A phenylalanine ends the chain of TusC from Buchnera aphidicola, the target of this run. It closes a short, largely hydrophobic strand, which forms the site together with nearby loops and helices bearing both acidic and nonpolar side chains. The binder was a 63-residue minibinder. All structures and outcomes described here were computed, and none was tested in the laboratory.

Target sequence: MNKIAFVFSHSPHGTSFGREGLDAIFGVSSILKKISLFFIGDGVLQLIKSYRSERILARNYTSAFSILSFYNIKNFYCCKSSLLERGLNFNTNFILNVNVLDSCVLRLKLVSYDAIINF

Starting binder: MPNIVDASKVKRVRRYARKFEHTGDGEEILAKGLKALLSGADSVTFEYDDKTITINFDDIFRN

Computed backbone of the complex, before any changes:
């Protein structure tokens, strides 16, 4: 079973990790049966639209995330404690339709995947 | 137990794929290269008419 978890753990600000993760997803989307995205730690900020991000990078970045549904990628998970630690909650207006889960539940889900890539 | 993949190795596969973007081989290199990496392989090799491309994941020169 080719079931792959893409974990985003870095902030979108000042790094290219989010874009690198999306590019990798698009590169393998035709050969994997199941792709899931996990947002933990500073990675939860990837889900937040922000005018303070550099406009050029943020616009391209946000558009690339929205294309995921076009590739039939629908499994998105976000760490609840990571949100709370950053003053956010599960009522926040995310750019993706994420399932907000406790960290222990996320860890159990991750064990079921064939591979994990952290960005 | 999932295979944990270093993002730097993903970047390496993407770099090779970009070198061959205009020949049409880039998509094959990207897809098969990432599949091999995700499966825990130490390398992947592609053979074309007059060349051989090998992507090494062990990075023995870094030791």
């Amino acid at each position: 079973m080719n079931k792959i978890a893409f974990v985003f753990s870095h902030s979108p600000h000042g790094t290219s990790f989010g874009r690198e993760g999306l590019d990798a997803i698009f590169g393998v989307s035709s050969i994997l049966k199941k792709i899931s995205l996990f947002f933990i730690g500073d990675g939860v900020l990837q889900l937040i639209k922000s005018y303070r991000s550099e406009r050029i990078l943020a616009r391209n970045y946000t558009s690339a995330f929205s294309i995921l549904s076009f590739y039939n990628i629908k499994n998105f998970y976000c760490c609840k404690s990571s949100l709370l630690e950053r003053g956010l909650n599960f009522n926040t207006n995310f750019i993706l339709n994420v399932n907000v889960l406790d960290s222990c539940v996320l860890r159990l889900k991750l064990v079921s995947y064939d591979a994990i890539i952290n960005f | 137990m999932p295979n944990i993949v270093d993002a730097s190795k993903v970047k390496r596969v993407r770099r090779y794929a970009r070198k061959f973007e205009h020949t049409g081989d880039g998509e094959e290199i990207l897809a098969k290269g990432l599949k091999a990496l995700l499966s825990g392989a130490d390398s992947v090799t592609f053979e074309y008419d007059d060349k051989t491309i090998t992507i090494n994941f062990d990075d023995i020169f870094r030791n």

The starting binder had no reliable placement on the target. Mutations always refer to binder residues, and each design was built from, and compared with, the best design so far.

Design 1 made P2M in the binder's N-terminal loop, and predicted affinity fell. Methionine offered a flexible hydrophobic side chain in place of proline's rigid ring, but neither version docked convincingly, so there were no contacts to compare. The mutation was dropped.

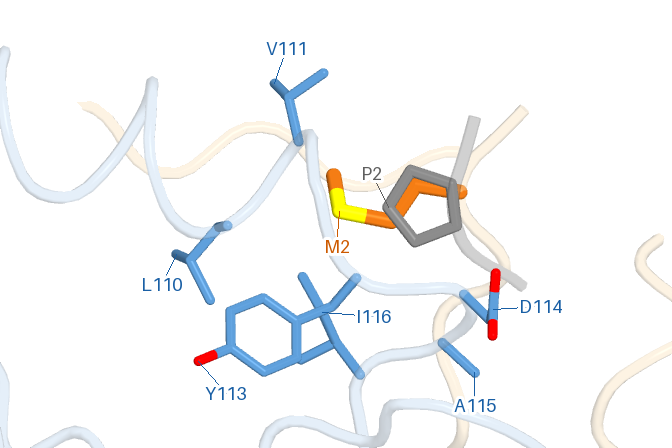
P2M near target V111, A115 and I116, with the old side chain in gray, the new one in orange and target residues in blue. Each close-up shows one of several predicted models, with close polar atoms joined by dashes; the text counts only contacts that most of the models share.

Design 2 combined P2Y, V5I and L38M, and was predicted to be deleterious. The mutations lay in the N-terminal loop, first strand and second helix, respectively. The binder's position remained uncertain, and no single mutation could be blamed.

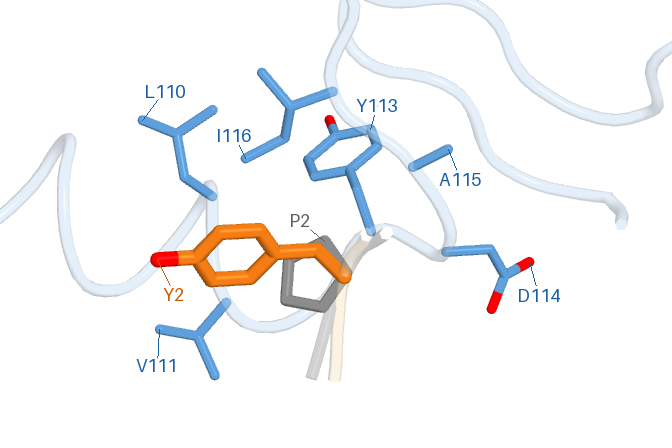
P2Y beside target V111, Y113, A115 and I116.

With V5F and L30I, design 3 lowered predicted affinity. It put an aromatic ring on the first strand and a β-branched side chain in the second helix. No dependable interface appeared, and both were discarded.

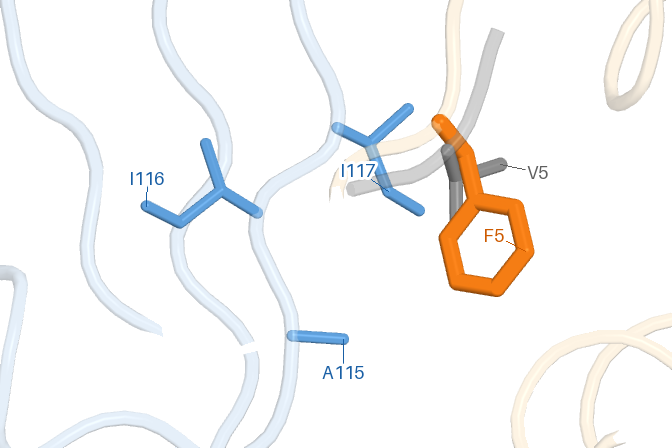
V5F next to target A115, I116 and I117.

Design 4 paired S8L in the first helix with L38A in the second, and predicted affinity dropped. One side chain became larger and more hydrophobic and the other shrank, but without a settled binding mode their effects could not be traced.

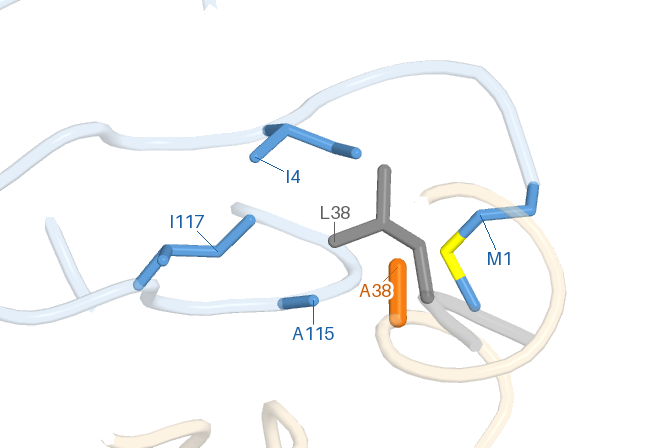
L38A with target M1, I4, A115 and I117.

L38Q, alone in design 5, was predicted to be deleterious. Replacing leucine with a polar side chain of similar size left the docking unresolved, and the starting binder remained the best design so far.

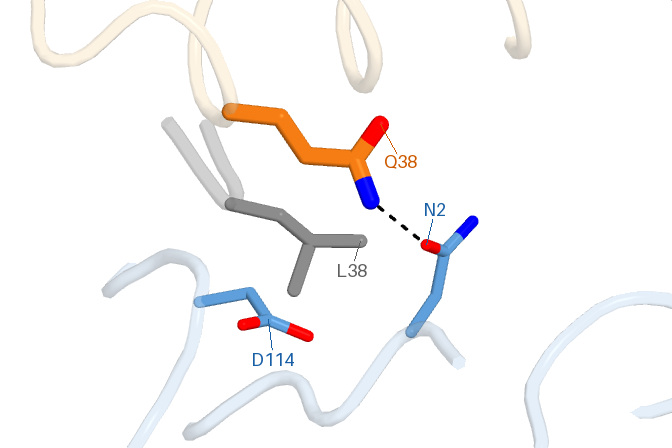
L38Q near target N2 and D114, with the old binder superposed on the new pose.

Design 6 introduced L30F in the second helix, and predicted affinity rose. The binder now took up a well-defined position, with its F30 resting on target A24 and G27. Alanine and glycine leave a shallow, open patch on a helix, which a flat ring probably covered better than leucine could. L30F was carried forward.

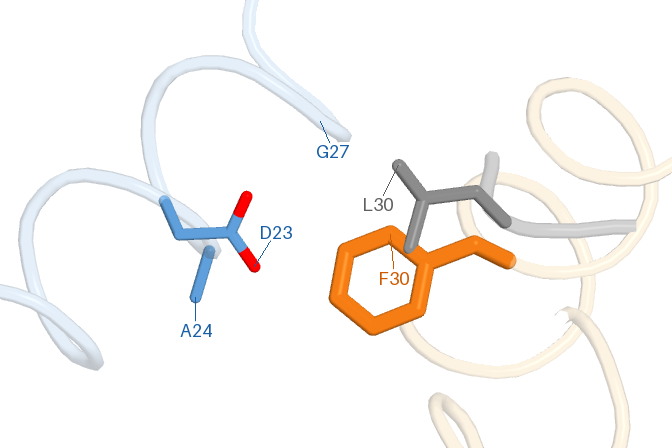
L30F against target D23, A24 and G27.

Design 7 brought together N3L, I4Y and L34R, and predicted affinity fell sharply. Beforehand, binder N3 had formed backbone hydrogen bonds with target D114 and I116, binder I4 had grazed target I116, and binder L34 had sat against target A24 and V28. Afterwards the binder could no longer be placed reliably. A charged arginine on that nonpolar patch was a plausible cause, though it was not tested separately. All three were dropped.

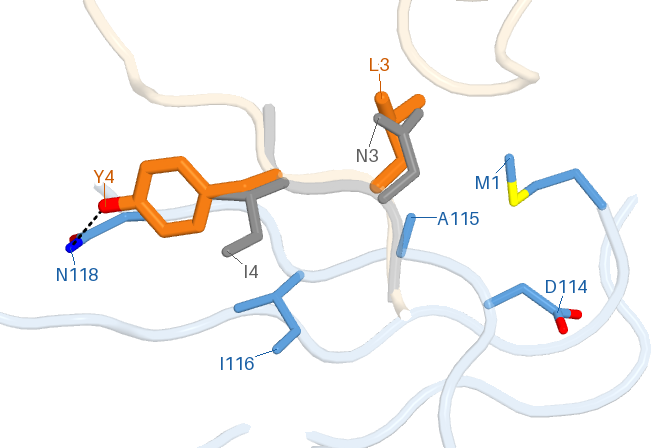
N3L and I4Y along target D114, A115, I116 and N118.

In design 8, K11R in the first helix was predicted to be beneficial. The lysine had formed a salt bridge with target E20. Arginine preserved it and also packed against target F17 and E20, suggesting that its longer reach and flat guanidinium group added surface contact to the charge pairing. This became the best design so far.

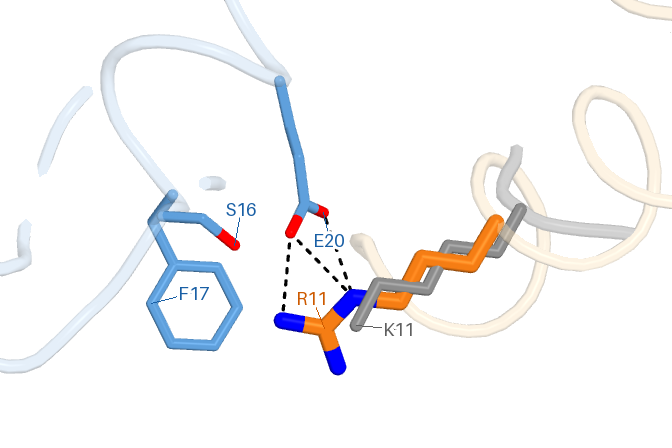
K11R with target S16, F17 and E20.

Design 9 made the neighbouring mutation V10I, and predicted affinity fell steeply. Valine and isoleucine both lay against target I117 and F119, so the contacts did not explain the loss. The space may have been too tight for another methyl group. Valine was retained.

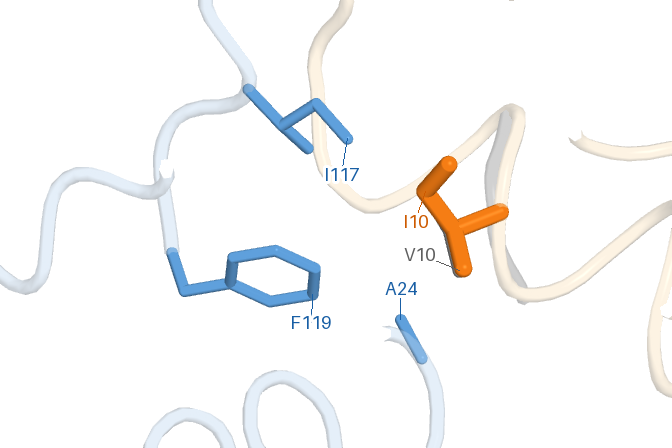
V10I among target A24, I117 and F119.

For design 10, which combined S8E and L38A, predicted affinity rose substantially. Binder position 8 had no lasting contact with the target in either form. Binder L38 had pressed on target M1, I4, A115 and I117, whereas alanine only brushed the first three. Along the same helix, binder A31 gained contact with target V28, binder L34 reached target I117, and binder K35 hydrogen-bonded to the backbone of target I31. Binder N3, I4 and V10 gave up some packing on the target's last strand.

Removing bulk may have let the second helix settle closer, but the credit belonged to the pair. L38A had also been present in design 4, alongside S8L in a binder that did not dock clearly, so its value may depend on context. Both mutations were kept.

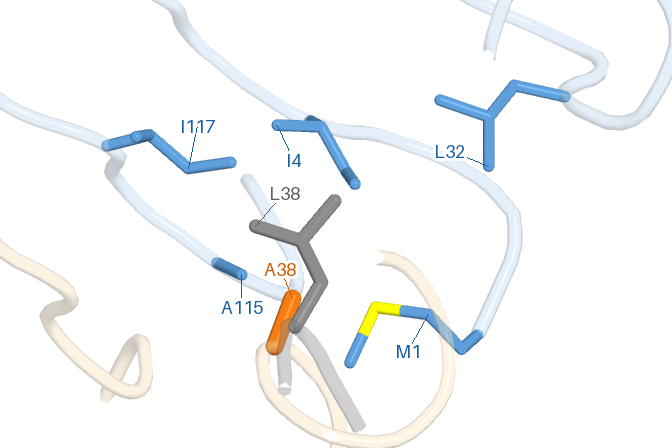
L38A facing target M1, I4, L32, A115 and I117.

F20Y, in design 11, was predicted to be about neutral. Neither ring at this first-helix position engaged the target consistently, so the added hydroxyl had no evident partner there. The mutation was not adopted.

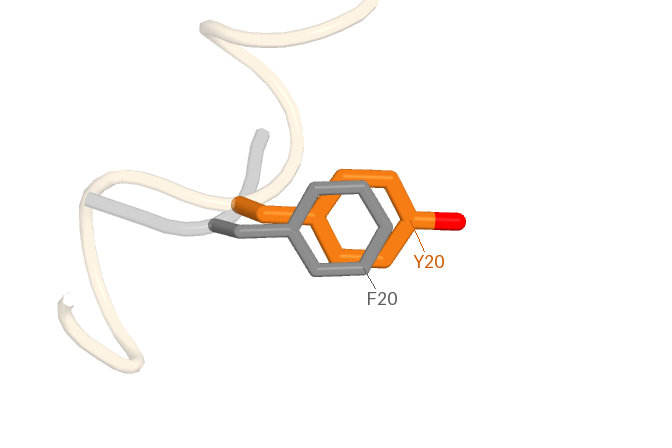
F20Y, with no target residue close enough to be drawn.

Design 12 placed A41E in the loop after the second helix, and predicted affinity declined. Neither residue made a persistent contact with the target, leaving the result unexplained by the interface. Alanine stayed.

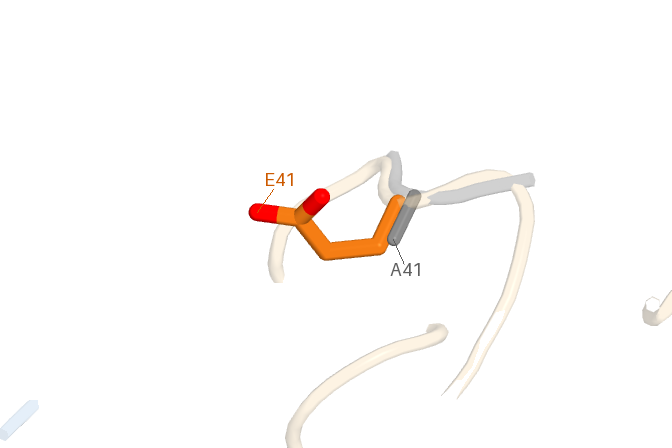
A41E, with no target residue within drawing range.

Design 13 carried R11L and was predicted to be strongly deleterious. Leucine touched target E20 and F119 but could not form the salt bridge. Binder V5 and A7 also lost their backbone hydrogen bonds to target N118, and binder A7 left target F17. New packing by binder I4, V10 and E27 did not compensate. Since both lysine and arginine had paired with target E20, positive charge here seemed to help hold the surrounding interface in place, and arginine was kept.

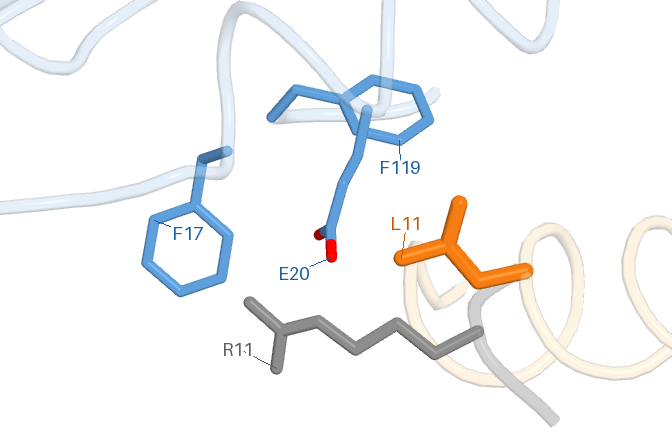
R11L beside target F17, E20 and F119.

With G26A, K35V and I55M in design 14, predicted affinity rose. Only binder position 35 was in steady contact with the target. Its lysine had lain against target M1, I31 and L32 and hydrogen-bonded to the I31 backbone. Valine gave up that bond, kept the packing and added target V28, a reasonable fit for so hydrophobic a patch. G26A in the second helix and I55M in the third strand could have acted through the binder's fold, so the gain could not be assigned to one mutation. All three were carried forward.

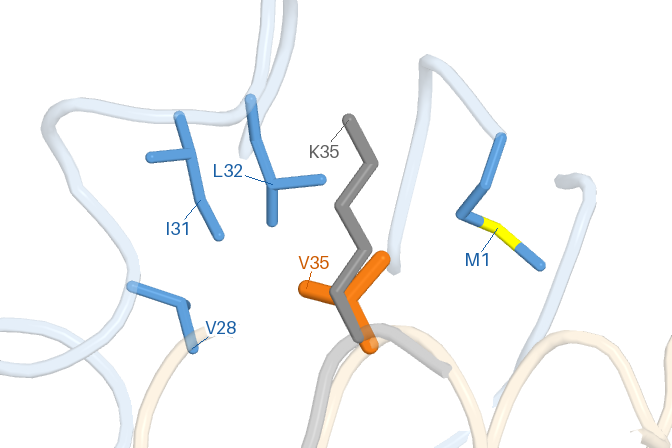
K35V amid target M1, V28, I31 and L32.

Design 15 shortened a first-helix side chain with R14A, and predicted affinity went down. The arginine had formed a salt bridge with target D23, which alanine could not replace, and binder A31 also lost contact with target V28. This second charge pair appeared to contribute as well, and arginine remained.

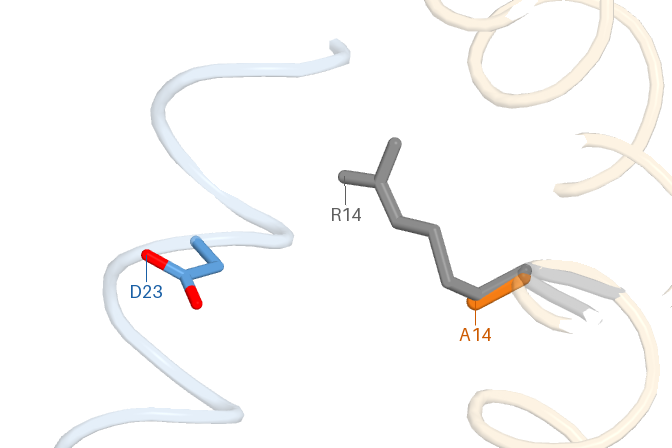
R14A opposite target D23.

The combination of P2D, I4L and R11Y in design 16 brought a large fall in predicted affinity. Binder P2 had nestled against target V111, A115 and I116, binder I4 had skimmed target I116 and N118, and binder R11 had paired with target E20. The variant had no trustworthy docked position. Losing the salt bridge fitted the result of R11L, but a carboxylate in proline's nonpolar niche could also have hurt. None was kept.

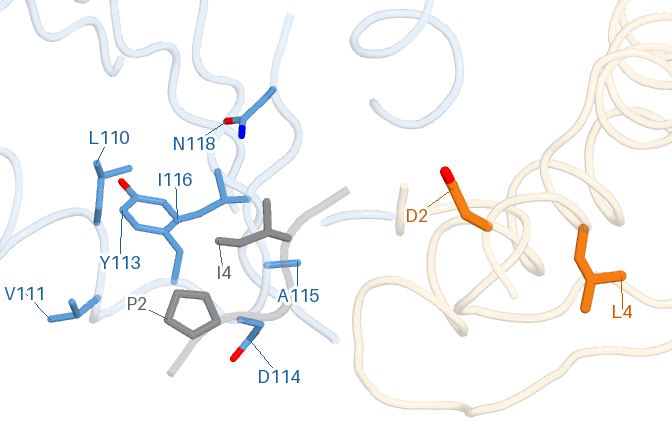
P2D and I4L near target V111, A115, I116 and N118, with the variant superposed on the earlier design's pose.

Design 17, with N3D, V5I and A38S, was predicted to be deleterious. Binder positions 3 and 5 kept their backbone hydrogen bonds to the target strand, and position 5 still touched target I117. Serine packed on target I4 and binder S39 gained a hydrogen bond to target N2, while binder V35 lost target M1. These shifts gave no clear explanation. An aspartate near target D114, or a hydroxyl in nonpolar surroundings, may have been unfavourable. The set was dropped.

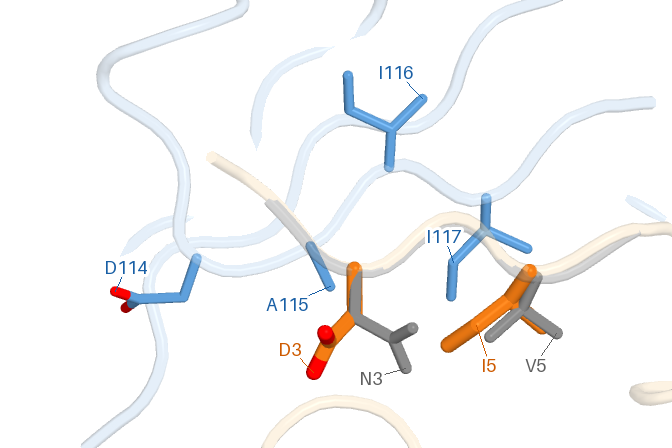
V5I and N3D alongside target D114, A115, I116 and I117.

Predicted affinity fell in design 18, which made P2V, I4M and A31V. At binder position 2, valine held on to target A115 and I116 but lost V111, while methionine at position 4 packed more fully on target I116. Binder residue 31 switched from target V28 to G27, and binder L34 and V35 both lost V28 too. The larger side chain at position 31 may have pushed the helix off that valine, though no design isolated it. The mutations were discarded.

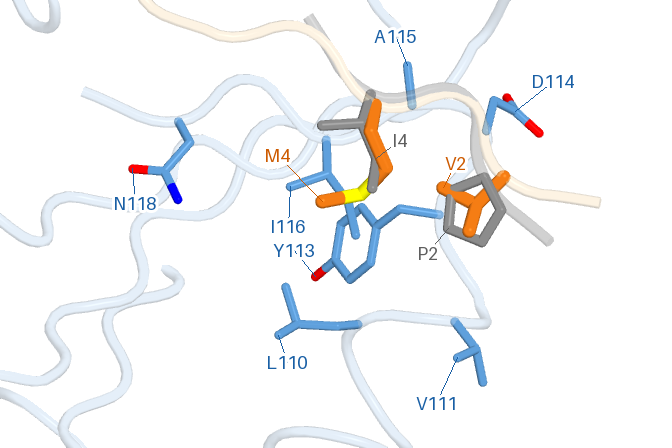
P2V and I4M with target V111, A115, I116 and N118.

Design 19 joined F30H with A38Y, and predicted affinity dropped markedly. Where binder F30 had covered target A24 and G27, the smaller, more polar histidine only grazed target D23 and G27. Tyrosine reached target F6, V28 and I117, and the binder's N-terminus gained some packing. However, binder A31 lost target V28, binder L34 lost target I117 and binder V35 lost target M1. The tyrosine may have propped the helix away as the histidine weakened its hold, but the two effects could not be separated.

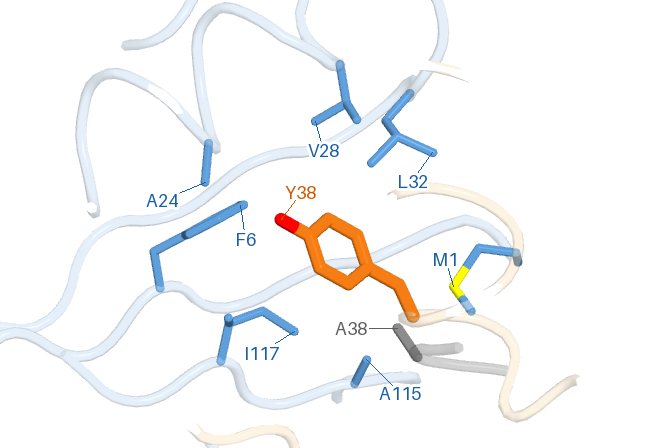
A38Y among target M1, F6, V28 and I117.

Design 14 was the best overall, with a confidently modelled interface and a predicted affinity far above that of the start. It carried S8E, K11R, G26A, L30F, K35V, L38A and I55M.

Final binder: MPNIVDAEKVRRVRRYARKFEHTGDAEEIFAKGLVALASGADSVTFEYDDKTITMNFDDIFRN

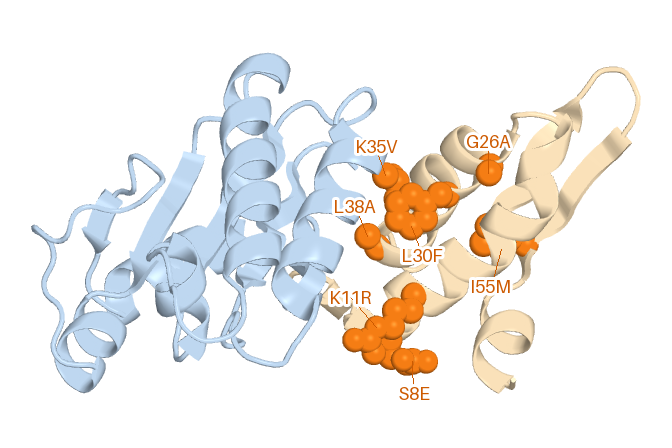
The final complex, with the target in pale blue, the binder in pale orange and side chains that differ from the start as orange spheres.

The predictions favour a binder that pairs with the target's last strand, using the backbone of binder N3, V5 and A7 to hydrogen-bond with target D114, I116 and N118. Compact nonpolar side chains flank this pairing: binder P2 on target V111, A115 and I116, binder A7 on target F17 and F119, and binder V10 on target F119. The acidic target residues E20 and D23 call for positive partners, best supplied here by arginines at binder positions 11 and 14.

On the binder's second helix, the predictions favour phenylalanine at position 30 over target A24 and G27, and hydrophobic A31, L34 and V35 around target V28. A small residue at position 38, accompanied by E8, also fared well. They argue against removing either positive charge or enlarging binder V10. More tentatively, since the evidence came from combined mutations, they disfavour bulk at binder positions 31 and 38, and polar or charged side chains at positions 30 and 34.